The target was an anti-sigma factor antagonist from Cellulomonas aerilata. Its site was a largely helical surface of nonpolar side chains interspersed with polar and charged groups.

Target sequence: MIGDGGRRESAVDASARTTTYGDHVVVHVAGDIDVHTVGLLRDHLGPPVEAGRDLVVDLSRVTFLDSTGLGVLVTARKKADVRGGRMQLVVAGERVMKVFRITALTRLFTIHPTLETALAT

Starting nanobody: QVQLVESGGGLVQAGGSLRLSCAASGSVSSILQMGWYRQAPGKERELVAAILIGYGITYYADSVKGRFTISRDNAKNTVYLQMNSLKPEDTAVYYCAAITRRTFEPYWGQGTQVTVSS

Here is the predicted structure of the unmutated complex.
């Protein structure tokens, strides 16, 4: 821990932020999503999913996504169905998109290349 | 390394049922997902059904929803595909696949033929 003064382990390299655009709730995610950071994603997805909102998860600034992040997304997607909401993704990078292709999760998710196209729905 | 052994393919009459099995061995704790793909002559390999290990979440190709069910025996590291109400268009070689957690590396079985007669 280099001069952080009480920070718990390493520097946080992920962020999440929730905004509203019309009837859409947008959760903006950036950085590396793994076991150490996935809590940010889970916490931002929970409320709109439970409320049955029209949710867009913007992963365009995500640099790395492992199986823990994938698990949170899949769990939220299924819960959105139960709650009568929708969940769509924005994926811009080839590295993250390849994860969805390899796992065939493109069958579960609606994926847009830009936030603009996701919000047009 | 993951090894996959499929069984249960065969010839069946339209409207009938088959159950495929896929047993995983080797580095089984590394498996994120197991699933079934199929390839008919002249067509590309397509997803049929998948299950995310540990999450219990399943997903299916639209063409098989309501007719096929993927399930898992946790104790045996084995996934099953129950195929009901089979149609001639379900005729294909069915491949078991496993995807690993860390690298998303796919492993494939050798395939089992399913033939549905009209």
């Amino acid at each position: 821990m280099i001069g952080d003064g009480g920070r718990r382990e390493s520097a946080v390299d992920a962020s999440a932020r929730t905004t509203t655009y019309g009837d859409h709730v947008v959760v903006h995610v950036a950085g590396d999503i793994d076991v150490h950071t996935v809590g940010l994603l889970r916490d931002h997805l929970g409320p709109p999913v439970e409320a049955g909102r029209d949710l867009v998860v913007d992963l365009s600034r995500v640099t790395f996504l492992d199986s823990t992040g994938l698990g949170v997304l899949v769990t939220a997607r299924k819960k959105a169905d139960v709650r009568g909401g929708r969940m769509q993704l924005v994926v811009a990078g080839e590295r993250v998109m390849k994860v969805f292709r390899i796992t065939a999760l493109t069958r579960l998710f609606t994926i847009h290349p830009t936030l603009e196209t996701a919000l047009a729905t | 390394q993951v090894q996959l052994v499929e069984s249960g393919g065969g010839l069946v009459q339209a409207g009938g049922s088959l159950r495929l099995s896929c047993a995983a061995s080797g580095s089984v704790s590394s498996i994120l997902q197991m699933g079934w793909y199929r390839q008919a002559p002249g067509k590309e390999r397509e997803l049929v059904a998948a299950i995310l290990i540990g999450y219990g979440i399943t997903y299916y190709a639209d063409s098989v929803k309501g007719r096929f069910t993927i399930s898992r025996d946790n104790a045996k590291n084995t996934v099953y595909l129950q195929m009901n109400s089979l149609k001639p268009e379900d005729t294909a070689v069915y491949y078991c696949a496993a995807i690993t957690r860390r690298t998303f590396e796919p492993y494939w079985g050798q395939g089992t033929q399913v033939t549905v007669s009209s």

Both chains are numbered sequentially, without an antibody numbering scheme. The site spanned two stretches of the target, L65 to K78 and V99 to L108. Every structure and every effect on binding described here came from computation rather than experiment. Each step mutated the baseline, the best binder so far, and mutations were carried forward only where stated.

## Step 1: R101L+F104M

In the binder's CDR3, R101 grazed target S67, while F104 lay against target D66, L70, V99 and T103. Of the baseline and the variant, the better predicted binder was the baseline, by far. L101 reached target D66, but M104 touched only target V99 and I102. Methionine may have covered this patch less well than a broad ring.

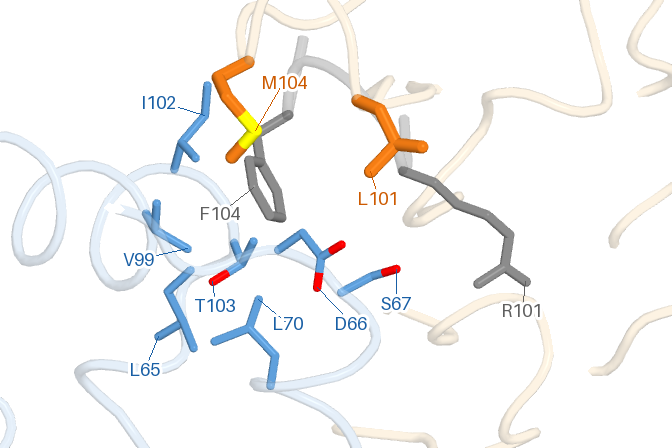
R101L+F104M near target D66, L70, V99 and I102, with old side chains gray, new ones orange and target residues blue. Only one of the repeated predictions is pictured each time, with dashes for its possible hydrogen bonds; a bond that most other predictions lack is treated as absent in the text.

## Step 2: I99V+P106Q

Binder I99 rested on target I102, and P106, also in CDR3, had no lasting contact. The predicted effect was a tighter hold, and the variant became the baseline. V99 preserved the contact, while Q106 met target I102 and hydrogen-bonded to its backbone. That bond, which proline cannot donate, plausibly helped.

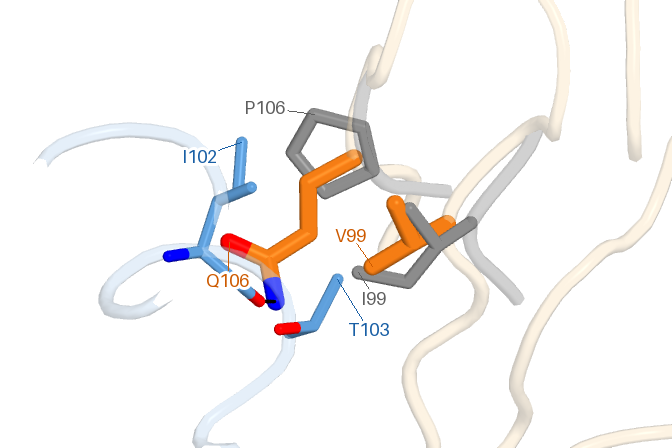
I99V+P106Q beside target I102 and T103.

## Step 3: Y59H+R101S

Y59 in CDR2 hydrogen-bonded to the target's T103 backbone and covered A104 and L105; binder R101 brushed target S67. The modelled interaction suffered greatly. H59 retained the packing without the bond, perhaps for lack of reach. S101 made no stable contact, and framework residue L47 left target R107.

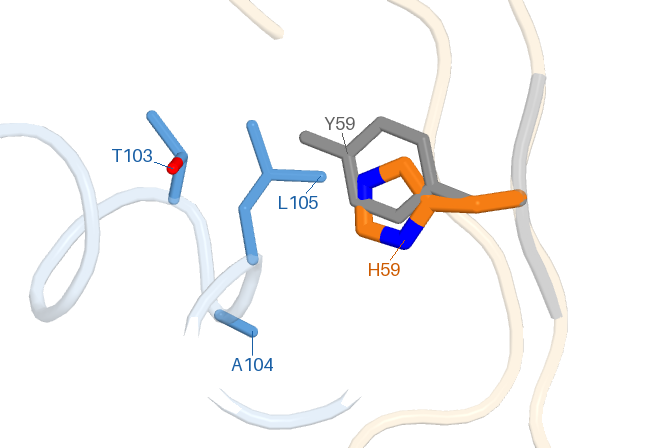
Y59H near target T103, A104 and L105, with the old binder laid onto the new pose.

## Step 4: L32Q+I57W

L32 in CDR1 touched target S67, and I57 in CDR2 lay against target V74 and K78. The baseline was much the better predicted binder. W57 kept the same partners, but Q32 only skimmed the surface, and binder Y59 lost its hydrogen bond. The bulky indole or the polar amide may have shifted the pose.

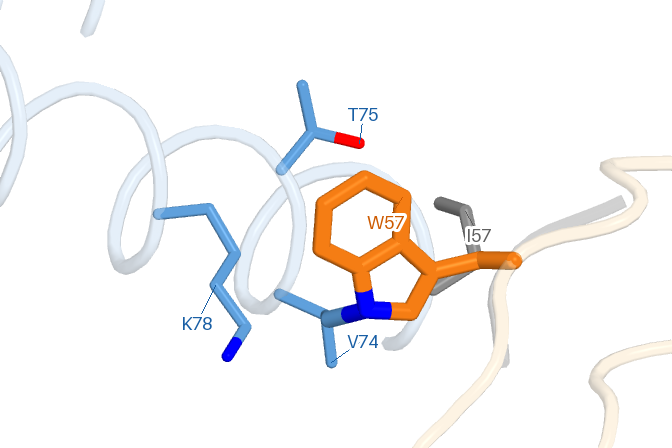
I57W near target V74, T75 and K78, with the old binder laid onto the new pose.

## Step 5: L52F+I57L

Both CDR2 residues touched target V74, and I57 also met K78. The computed hold loosened. F52 moved onto target T103, L105 and L108, and L57 added L108. Despite gains elsewhere, binder Y59 lost its hydrogen bond and L32 left target S67, suggesting that the new packing displaced more useful contacts.

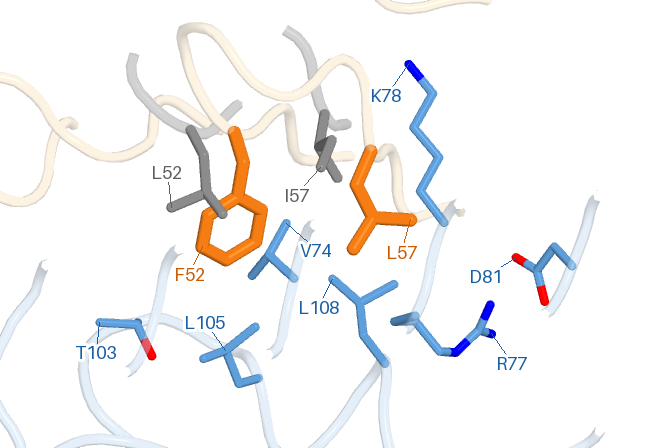
L52F+I57L among target V74, K78, T103, L105 and L108.

## Step 6: Y55F+I57V

Y55 in CDR2 covered target G71, while I57 leaned on target V74 and K78. The predicted interaction was essentially unaffected, and the baseline stood. Both replacements kept their partners, so the hydroxyl and methyl groups removed seemed dispensable here.

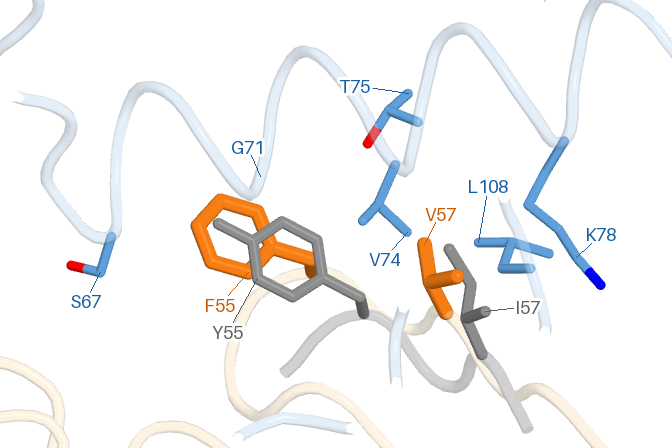
Y55F+I57V beside target G71, V74 and K78.

## Step 7: L32M+Y59Q

Binder L32 met target S67; Y59 engaged the target's T103 backbone, A104 and L105. Of the two designs, the prediction strongly favored the baseline. M32 added target L70 and T103, while Q59 kept the hydrogen bond but lost target L105. The bond alone may have been insufficient without the ring.

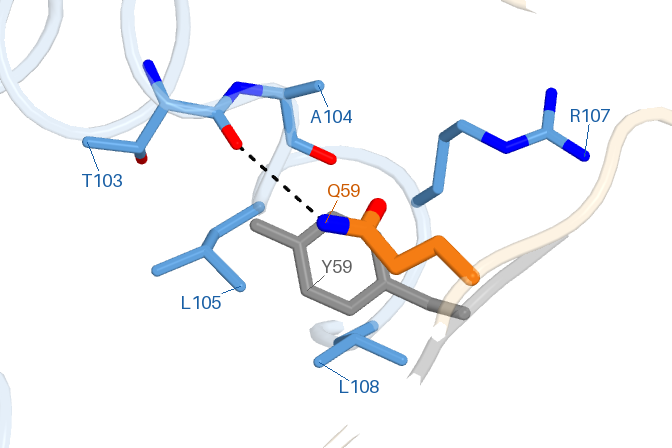
Y59Q beside target T103, A104 and L105.

## Step 8: Y55D+Y59T

These binder tyrosines lay on target G71 and on T103 to L105, respectively. The modelled hold became far looser. D55 and T59 made only glancing contacts, and the bond to target T103 vanished. Short polar side chains probably could not fill the space left by the rings.

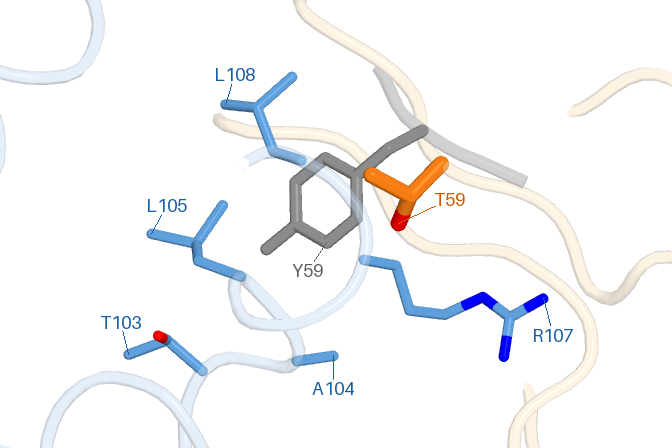
Y59T near target T103, A104 and L108.

## Step 9: Y55S+Y59G

The same tyrosines, over target G71 and T103 to L105, gave way to still smaller residues. The predicted interaction suffered severely. The variant could not be placed reliably on the target, so its contacts were unknown, though losing both rings was a plausible cause.

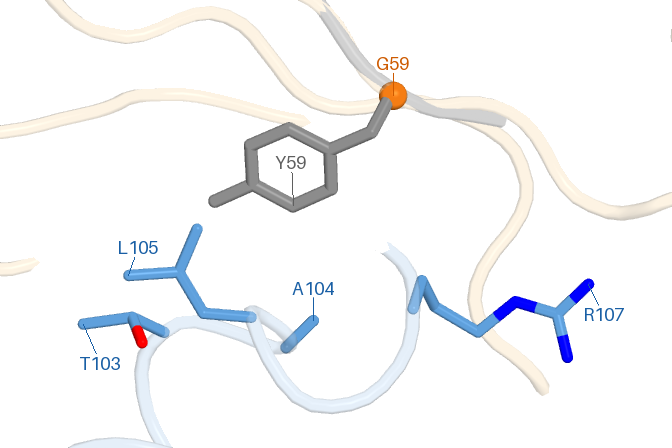
Y59G near target T103, A104 and L105, with the variant laid onto the earlier design's pose.

## Step 10: L52M+T58S

In CDR2, L52 rested on target V74 and T58 grazed target K78. The better predicted binder was the variant, which became the baseline. M52 spanned target V74 and L105, while S58 made no lasting contact. The backbones of binder Y55 and G56 gained hydrogen bonds to target K78, although Q106 eased away from target I102. Together the mutations may have let CDR2 settle closer.

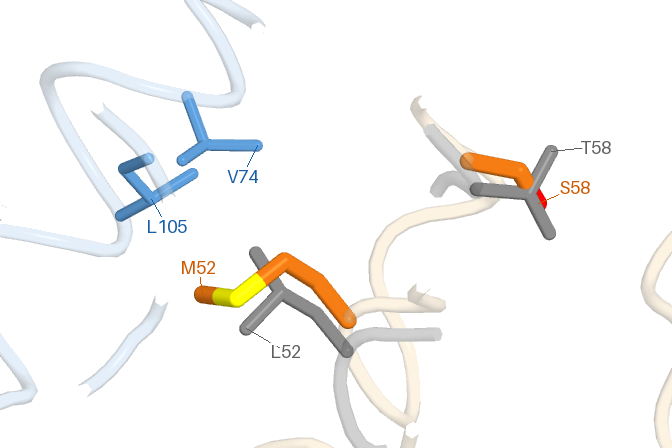
L52M+T58S with target V74 and L105.

## Step 11: L32F+Y59S

Binder L32 touched target S67; Y59 bonded to target T103 and now covered A104, L105 and L108. The computed hold weakened sharply. F32 added target L70 and T103, but S59 scarcely reached the surface. Extra packing in CDR1 apparently could not replace the tyrosine's ring and hydroxyl.

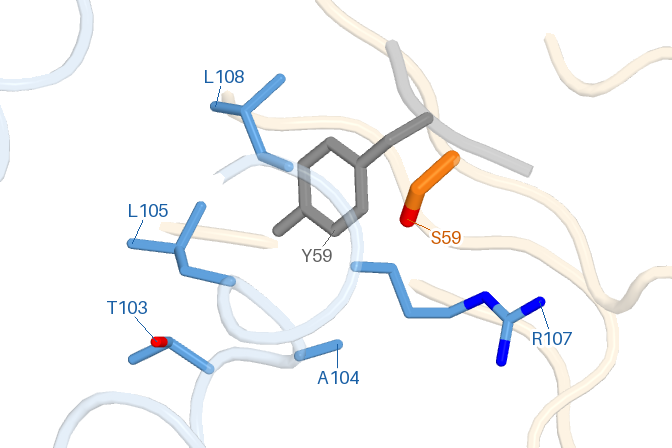
Y59S near target T103, A104 and R107.

## Step 12: G56A+Y59V

The backbone of binder G56 bonded to target K78, and Y59 engaged target T103 to L105 and L108. The modelled interaction suffered. Both hydrogen bonds disappeared, with A56 merely brushing target K78 and V59 resting on target R107 and L108. Valine lacks a side-chain donor, and alanine may have constrained the loop.

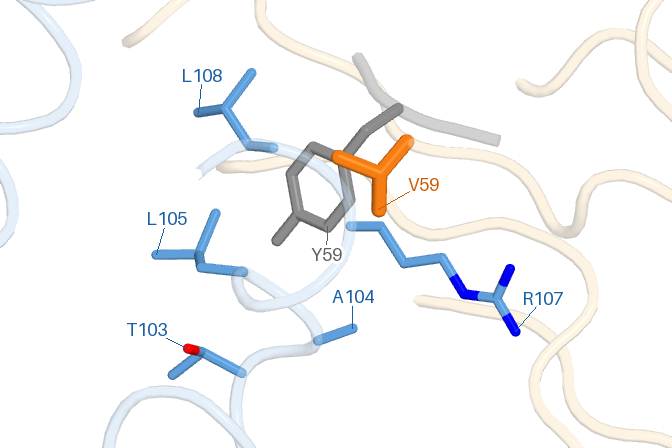
Y59V beside target T103, R107 and L108.

## Step 13: L32I+V99F

Binder L32 and V99 touched target S67 and I102, respectively. The baseline was predicted to bind far better than the variant. Both contacts survived and F99 added target T103, but binder F104 lost target L70. The new ring may have crowded its CDR3 neighbor, though the contacts hardly explained so large a decline.

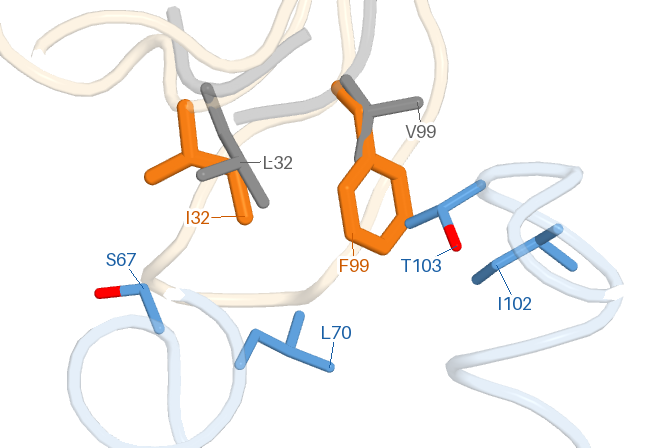
L32I+V99F near target S67, L70, I102 and T103.

## Step 14: S58T+Q106P

Binder S58 had no stable partner and Q106 lightly touched target I102; both returned to their starting identities. The predicted hold loosened. Neither restored residue made steady contact, yet binder M52 lost target L105, and Y55 lost target V74 and its bond to K78. The effect was probably indirect, through loop shape.

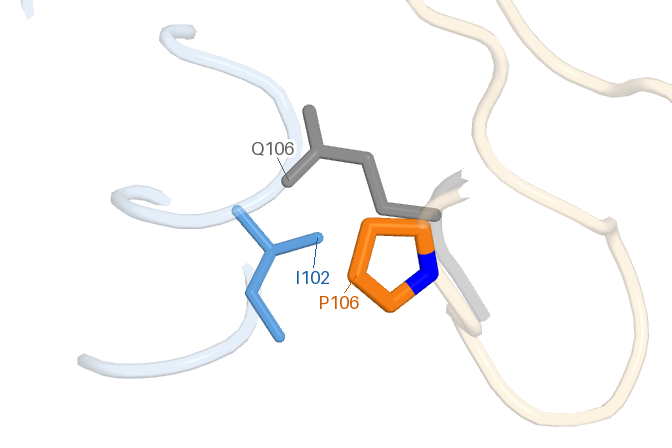
Q106P near target I102.

## Step 15: Q33V+T100N

Q33 in CDR1 hydrogen-bonded to the target's T103 backbone, while T100 in CDR3 had no regular partner. The computed interaction benefited, and both mutations joined the baseline. V33 packed against target T103, and N100 stayed free. Binder M52 gained target L70 and F104 gained T103, although G56 lost its bond to target K78. Closer nonpolar packing seemingly outweighed the lost bonds.

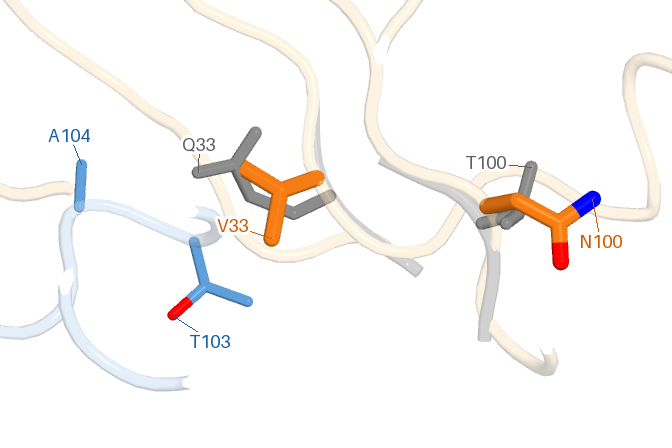
Q33V+T100N with target T103 and A104.

## Step 16: L32F+R101L

Binder L32 rested on target S67, with which binder R101 now shared a backbone hydrogen bond. The better predicted binder was the baseline, by a wide margin. F32 added target L70 and T103, but L101 lost that bond, and binder Y55 lost its own to target K78. Either mutation could have unsettled the loops.

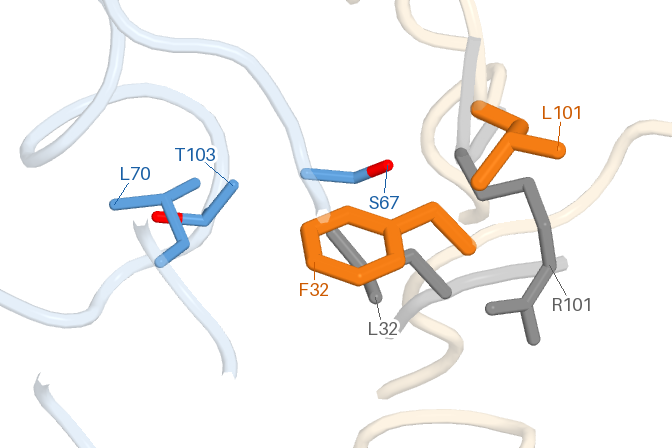
L32F+R101L near target S67, L70 and T103.

## The resulting design

The best design came from step 15 and carried Q33V+L52M+T58S+I99V+T100N+P106Q. It was predicted to bind far better than the starting nanobody, with a confidently modelled interface.

Final sequence: QVQLVESGGGLVQAGGSLRLSCAASGSVSSILVMGWYRQAPGKERELVAAIMIGYGISYYADSVKGRFTISRDNAKNTVYLQMNSLKPEDTAVYYCAAVNRRTFEQYWGQGTQVTVSS

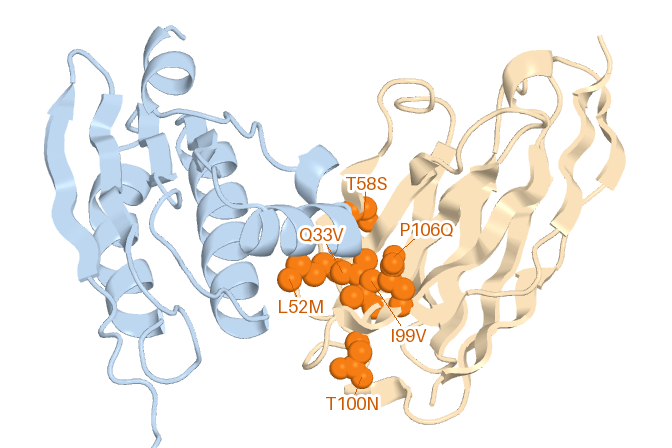
The final complex, with the target pale blue, the binder pale orange and side chains that differ from the start as orange spheres.

## What the target wanted

The predictions favored nonpolar packing secured by backbone hydrogen bonds. Because mutations came in pairs, preferences at single positions remained inferences.

The clearest was for tyrosine at binder position 59, which bonded to the target's T103 backbone and covered A104, L105, R107 and L108; every variant lacking it fared worse. Elsewhere in CDR2, the models favored a flexible methionine at 52 against target L70, V74 and L105, an aromatic ring at 55 over target G71, and isoleucine or valine at 57 beside target V74 and K78.

In CDR1 and CDR3, they favored compact valines at 33 and 99 near target T103, glutamine at 106 by target I102, phenylalanine at 104 across target L70 and V99, and L32 and R101 beside target S67. They argued against shrinking the aromatic residues to small side chains, restoring proline at 106, or placing large rings at 32, 52, 57 or 99, where added bulk was accompanied by lost contacts elsewhere.